The target is a DcaP family trimeric outer membrane transporter from Gammaproteobacteria.

Target sequence: FTGAMGTGTQRNIQVRYQHIVDGKQKILVALEGGDVENKNVEGGSRFPALTMRYEFKNPNLLVQLHGMLHENRAISNANEEQTKLAWGAGLGTKFNLSGNDAIVFNYYHIAGDNRYMLYSKYNDAFYFDQNRMYLSEFDSVELGYMRKWNENLRSSLSVGSLVYK

Starting minibinder: ERIFYIFFVIELPPGKSLFLFIIIRKDDDDDISIYLSLYYKDDDDGFFFFLYIKYYKNHLKIIFKKN

Folding the sequences together gives this model.
């Protein structure tokens, strides 16, 4: 579950199934660890996370559509157990402008999960306010440029923003 | 809260890399945090520099760390 530029990270894939549709398209569905990385509230889950990716690829264009669902389960401040469904969706694209450079655009909307975007780990995935669970929810946009100058020099520049609701 | 970031990488294969990483975080209380990291790798050696700046109600906090 990462954008075409690769600034998102995920390392907890347990089982993955790949279906190749044709020479340009594939679908991936995976079961992953579902527990988020909170600092202030201990969370859990009864079920693994479900993630999916649709991919279209030709020599000049890569398009990825991403989806994620998992359970956030925790005990509230009033010692009552609450459960909310975390979810995410995203679009990743890479446009090869030539054999040596590319532009990357990524957009993600994620609610209730702080593991997929590197910079989202500074905040908890959910929190309690007056004994109610609220999911931390953000939009993320990224624009990048990659260039191979020669066999011995490559560079990339990315800029992006996360905006929490 | 809003987070803006810039990530810049230069690679000189084999074995040399430069990473520059800037994060600007503005939270709901108008606190502003700036993280700057510079990492240069040359085979088994590396240079690391980290700068954290926080501004809150006219107070400034600065933390350095280097290799």
């Amino acid at each position: 579950f990462t954008g075409a530029m690769g600034t998102g990270t995920q390392r907890n894939i347990q089982v993955r199934y790949q279906h190749i549709v044709d020479g340009k398209q594939k679908i991936l569905v995976a079961l992953e660890g579902g527990d988020v990385e909170n600092k202030n509230v201990e969370g859990g889950s009864r079920f693994p996370a479900l993630t999916m990716r649709y991919e279209f690829k030709n020599p000049n264009l890569l398009v990825q559509l991403h989806g994620m669902l998992h359970e956030n389960r925790a005990i509230s401040n009033a010692n009552e157990e609450q459960t909310k469904l975390a979810w995410g969706a995203g679009l990743g694209t890479k446009f090869n402008l030539s054999g040596n450079d590319a532009i990357v655009f990524n957009y993600y909307h994620i609610a209730g999960d702080n593991r997929y975007m590197l910079y989202s780990k500074y905040n908890d995935a959910f929190y309690f306010d007056q004994n109610r669970m609220y999911l931390s929810e953000f939009d993320s946009v990224e624009l990048g440029y990659m260039r191979k100058w020669n066999e011995n020099l490559r560079s990339s520049l990315s800029v992006g923003s996360l905006v929490y609701k | 809260e809003r987070i803006f970031y810039i990530f810049f990488v230069i690679e000189l294969p084999p074995g040399k890399s430069l990473f520059l990483f800037i994060i600007i975080r503005k939270d709901d209380d108008d606190d502003i945090s700036i993280y700057l990291s510079l990492y240069y790798k040359d085979d088994d050696d590396g240079f690391f520099f980290f700068l954290y700046i926080k501004y809150y109600k006219n107070h400034l906090k600065i933390i350095f760390k280097k290799n």

All structures and changes in binding described here were predicted by computation, not measured.

## Variant 1

With I10L/L12S/I23L in the binder, predicted binding rose. L10 settled against target L153 and S155, which isoleucine had only grazed. S12 traded contact with target L153 for a hydrogen bond to the N152 backbone, while L23 kept target Y119 but lost Y122. A better fit along the binder's first strand may explain the gain. This became the parent sequence.

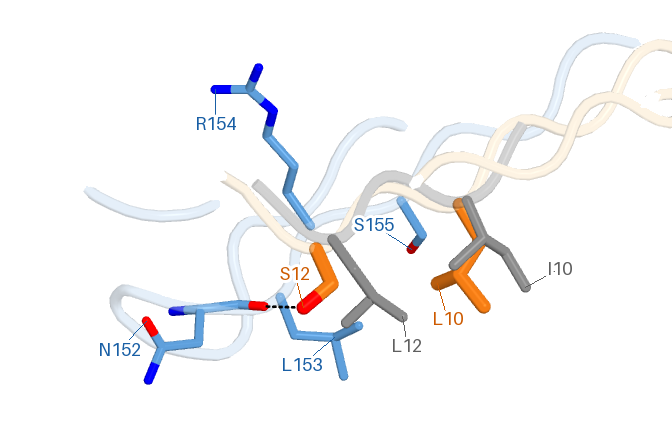
I10L and L12S beside target N152 to S155, with old side chains gray, new ones orange and target residues blue. These views use one predicted model apiece and draw its polar contacts as dashes; the discussion ignores those that don't recur across predictions.

## Variant 2

Next came E1H/L10W/R25H, and predicted affinity worsened. H1 lost glutamate's hydrogen bonds to target S120 and the K121 backbone, H25 lost arginine's to the Y119 backbone, and binder D27 lost its salt bridge to K121. W10 reached the same residues as leucine, so the weaker hold on this target loop seemed the likelier cause.

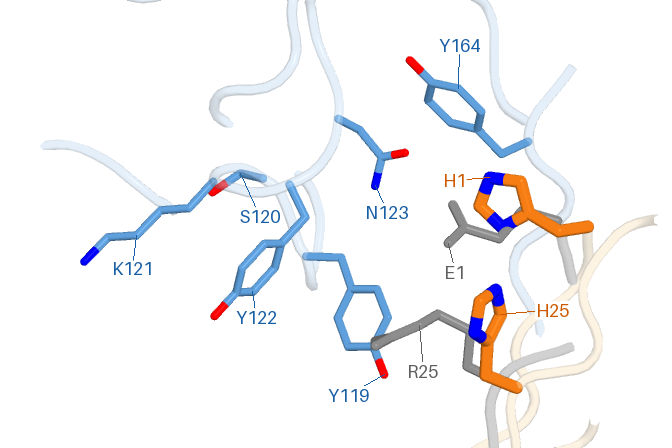
E1H and R25H near target Y119 to N123 and Y164.

## Variant 3

Against the parent, I3L/E11P/P13A ranked far lower for predicted binding, and the complex could not be modelled reliably. Binder E11 had paired its backbone with target R154. Proline lacks the amide hydrogen used in strand pairing, making it a suspect, although the other substitutions may have contributed.

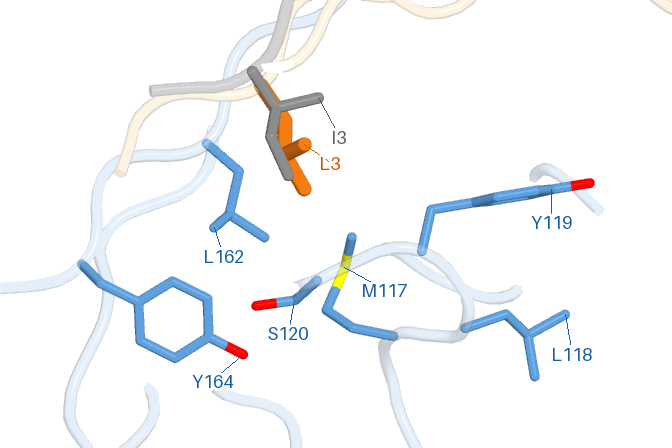
I3L near target Y119, L162 and Y164.

## Variant 4

I3V/F7Y/L10R/E11F proved far inferior to the parent in predicted binding, with no trustworthy placement. All four sites lay on the binder strand that paired with the target, and valine offered less bulk where I3 had met target Y119, L162 and Y164. The loss could not be traced to one substitution.

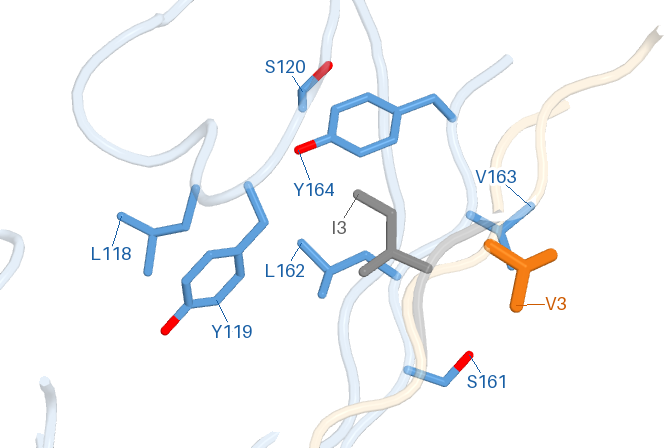
I3V, overlaid on the parent's pose, near target Y119, L162 and Y164.

## Variant 5

Given V9N/L10Q/F21W, predicted binding stayed about level. N9 preserved the backbone pairing with target S156, and Q10 kept leucine's contacts while hydrogen-bonding to target S155. W21 added a hydrogen bond to target Y119. Polar groups seemed tolerable here but brought no net gain, and the parent was kept.

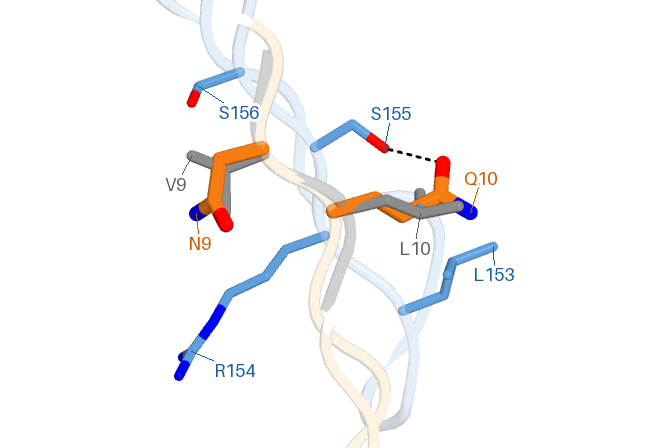
V9N and L10Q beside target L153 to S156.

## Variant 6

With I6K/F7L/E11A, predicted affinity worsened sharply and the binding mode became uncertain. Lysine put a charge where binder I6 had covered the hydrophobic target V159, plausibly a poor match. The variant also removed the ring that had touched target F1 and the glutamate that had formed a salt bridge with target R154.

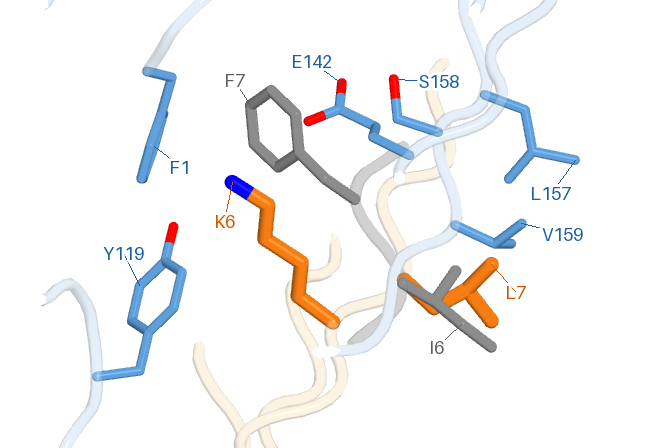
I6K and F7L, overlaid on the parent's pose, near target F1, S158 and V159.

## Variant 7

F8L/V9P/L10Y ranked far below the parent for predicted binding and gave no dependable complex. Binder V9 had paired with the backbone of target S156, so proline probably interrupted the shared sheet. Its neighbours, which had covered target L157, L153 and S155, changed too and may share responsibility.

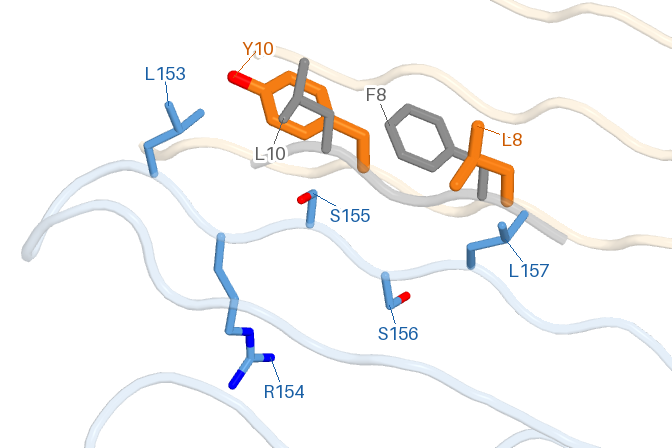
F8L and L10Y beside target L153 to L157.

## Variant 8

Predicted binding of E1D/I3W/S12N/K54G was inferior to the parent's. W3 added contact with target Y122, but D1 exchanged the hydrogen bonds to target S120 and K121 for one to N123, and N12 lost the bond to target N152. Binder R25 also let go of the target loop, perhaps disturbed by the bulky tryptophan. Position 54 made no lasting contact either way.

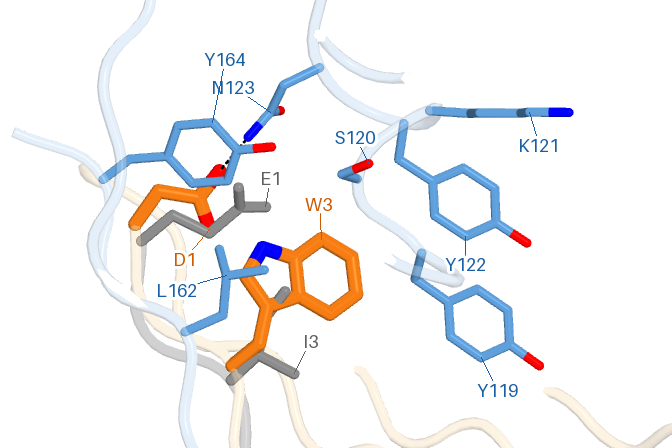
E1D and I3W near target Y119 to N123, L162 and Y164.

## Variant 9

Predicted binding dropped with E1Y/F7I/P13I/D27N, and the binder's position was unresolved. The parent's E1 had hydrogen-bonded to target S120 and K121, and its D27 had formed a salt bridge with K121. Removing both acids may have mattered, but so might the changes beside target F1 and N152.

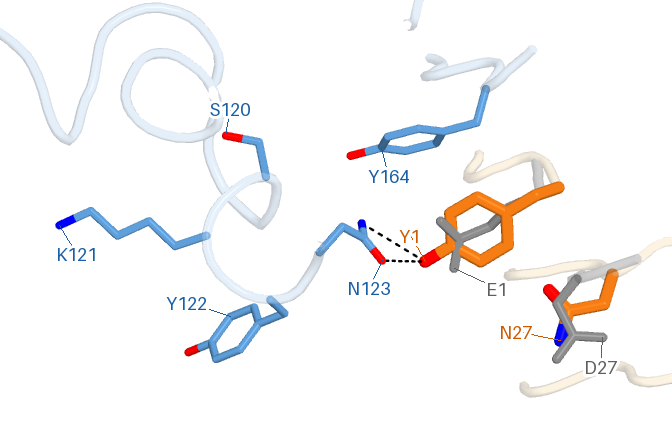
E1Y and D27N near target S120, K121 and Y164.

## Variant 10

F7L/L10F/R25I followed, and predicted affinity worsened. L7 kept its backbone pairing but lost target F1, while F10 matched leucine's contacts. I25 could not reproduce arginine's hydrogen bond to the target Y119 backbone, and binder E1 and I3 also lost contacts with that loop, suggesting it was held more loosely.

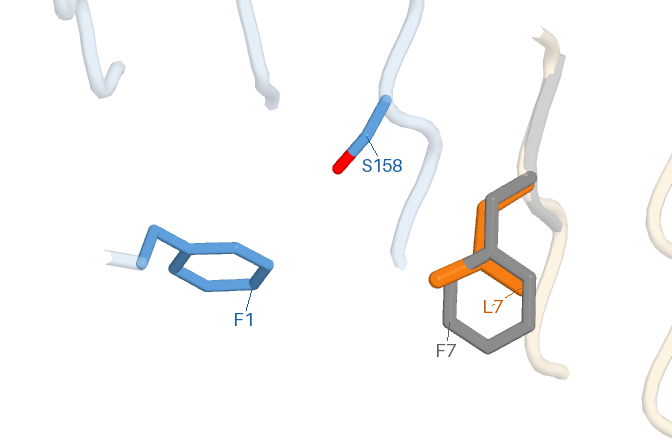
F7L near target F1 and S158.

## Variant 11

E1G/P13K/R25D ranked above the parent for predicted binding. K13 hydrogen-bonded to the backbones of target E151 and N152, extending the strand pairing where proline had only rested against N152. D25 left target Y119 and K121 to hydrogen-bond with Y164, while G1 kept just its backbone pairing with Y164. The longer pairing may have outweighed the lost loop contacts, and this became the parent.

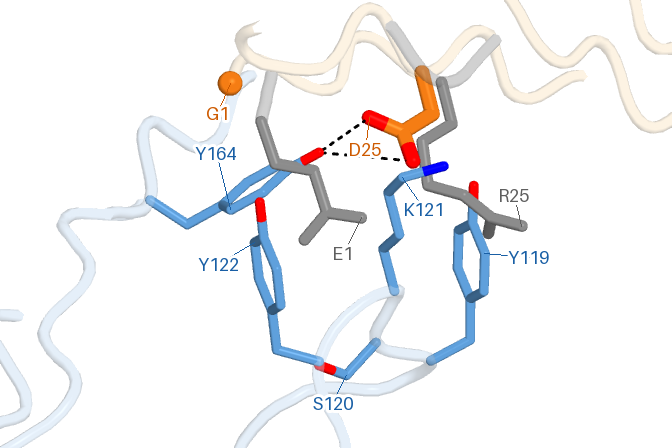
E1G and R25D near target Y119 to Y122 and Y164.

## Variant 12

G1E/Y5E/F21L/D25E was far inferior to the new parent in predicted binding. Binder Y5 had lain against target E142 and hydrogen-bonded to it. Glutamate instead put a negative charge beside that acid, a likely repulsion despite a new bond to target Y119. E25 also lost target Y164, while E1 bonded to N123 and L21 only brushed Y119.

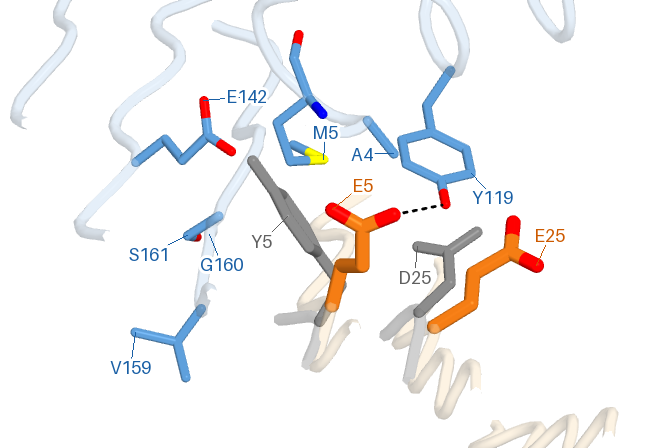
Y5E and D25E, with target M5, Y119, E142 and G160.

## Variant 13

With Y5F/I6M/D25P, predicted binding fell. F5 stayed against target E142 and G160 but, lacking the hydroxyl, lost the hydrogen bonds to E142 and the target M5 backbone. P25 gave up the bond to target Y164. These losses apparently outweighed the added reach of M6 to target L157.

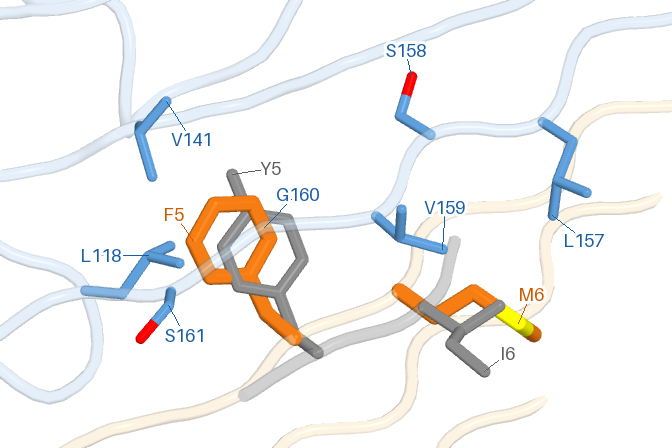
Y5F and I6M near target L118 and L157 to S161.

## Variant 14

Under L10I/D27S/D28L, predicted affinity was roughly maintained. I10 again only skimmed target L153 to S155, and S27 and L28 scarcely met the target's C-terminal end. Leucine's closer fit at position 10 therefore seemed to count for little in this setting. The parent was retained.

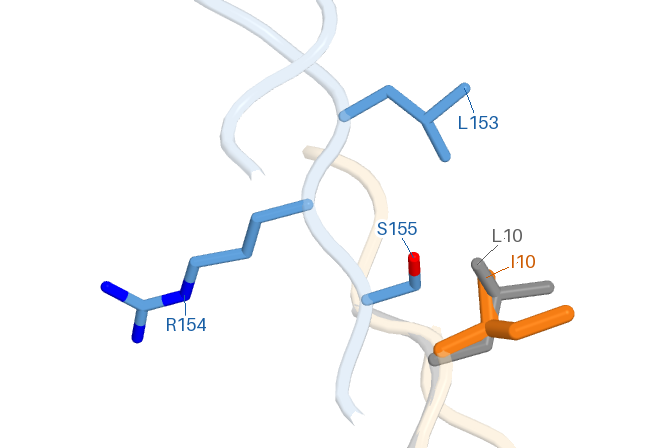
L10I beside target L153, R154 and S155.

## Variant 15

G1Y/F7S/D25I ranked far below the parent for predicted binding. Y1 gained contacts with target Y122, N123 and Y164, S7 kept the backbone pairing with target S158, and I25 swapped the hydrogen bond to Y164 for contact with target Y119. The contacts did not explain so large a fall.

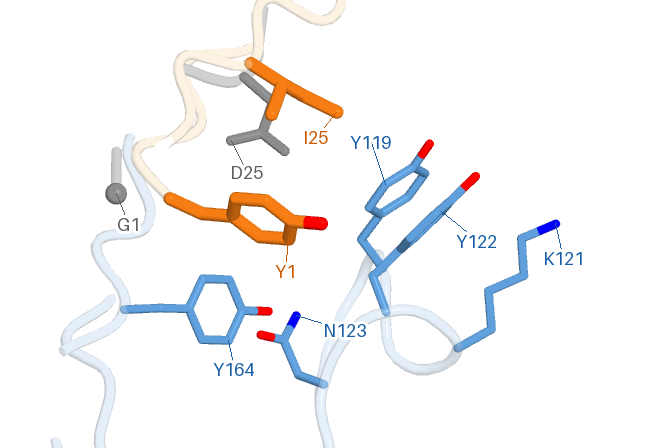
G1Y and D25I near target Y119, Y122, N123 and Y164.

## Variant 16

Predicted binding of F4T/F7H/K13G/D25R was superior to the parent's. T4 hydrogen-bonded to target S161, which phenylalanine had hardly reached, and H7 added both packing and a hydrogen bond with target Y119. R25 moved from target Y164 to bond with N123 and the Y122 backbone. G13 lost target E151 but still paired with N152. The new polar contacts probably helped collectively, and this became the parent.

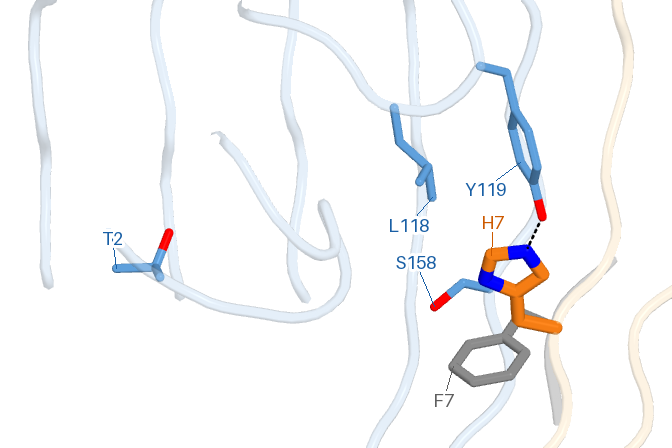
F7H near target T2, L118, Y119 and S158.

## Variant 17

With G1D/E11R/S12A/Y35N, predicted binding rose, and the variant was carried forward. D1 hydrogen-bonded to target N123, which binder R25 released, and lay against target Y164. R11 kept the backbone pairing with target R154 but replaced a salt bridge with neighbouring positive charges. Positions 12 and 35 had little or no target contact before or after. D1 may have helped, but the contacts did not clearly explain the gain.

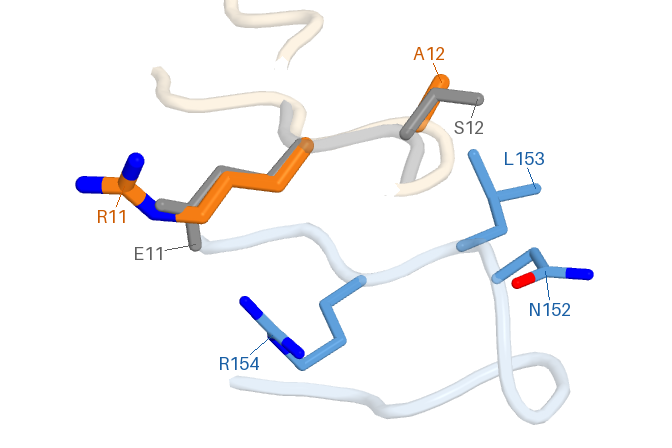
E11R and S12A beside target N152, L153 and R154.

## What the predictions favor

Variant 17 was the best overall, with a confidently modelled interface and far better predicted binding than the starting design.

Final sequence: DRITYIHFVLRAGPGKSLFLFILIRKDDDDDISINLSLYYKDDDDGFFFFLYIKYYKNHLKIIFKKN

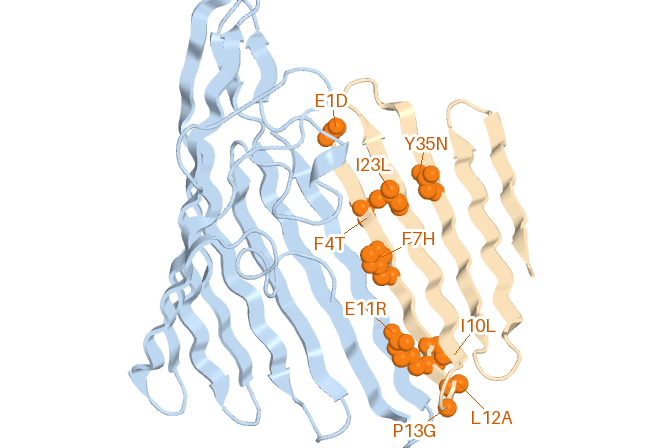
The final complex, with the target pale blue, the binder pale orange and side chains that differ from the start as orange spheres.

The predictions favored an unbroken binder strand whose odd positions, 1 to 13, paired backbone to backbone with the target from Y164 down to N152. On one face, I6, F8 and L10 covered target V159, L157 and L153, with position 10 also tolerating isoleucine or glutamine. The hydroxyl of T4 suited target S161.

On the other face, the favored side chains were isoleucine at 3 against target Y119 and Y122, tyrosine at 5 donating a hydrogen bond to E142, and histidine at 7 bonding to Y119. From the second strand, L23 and R25 helped cover those target tyrosines, while D1 reached N123. The salt bridge to target R154 was dispensable.

The predictions argued against proline within the paired strand, an acid facing target E142 and a charge over V159. Replacing I3 or putting a nonpolar residue at 25 also appeared only in variants predicted to bind less well. Because substitutions always came in groups, each of these preferences remains an inference.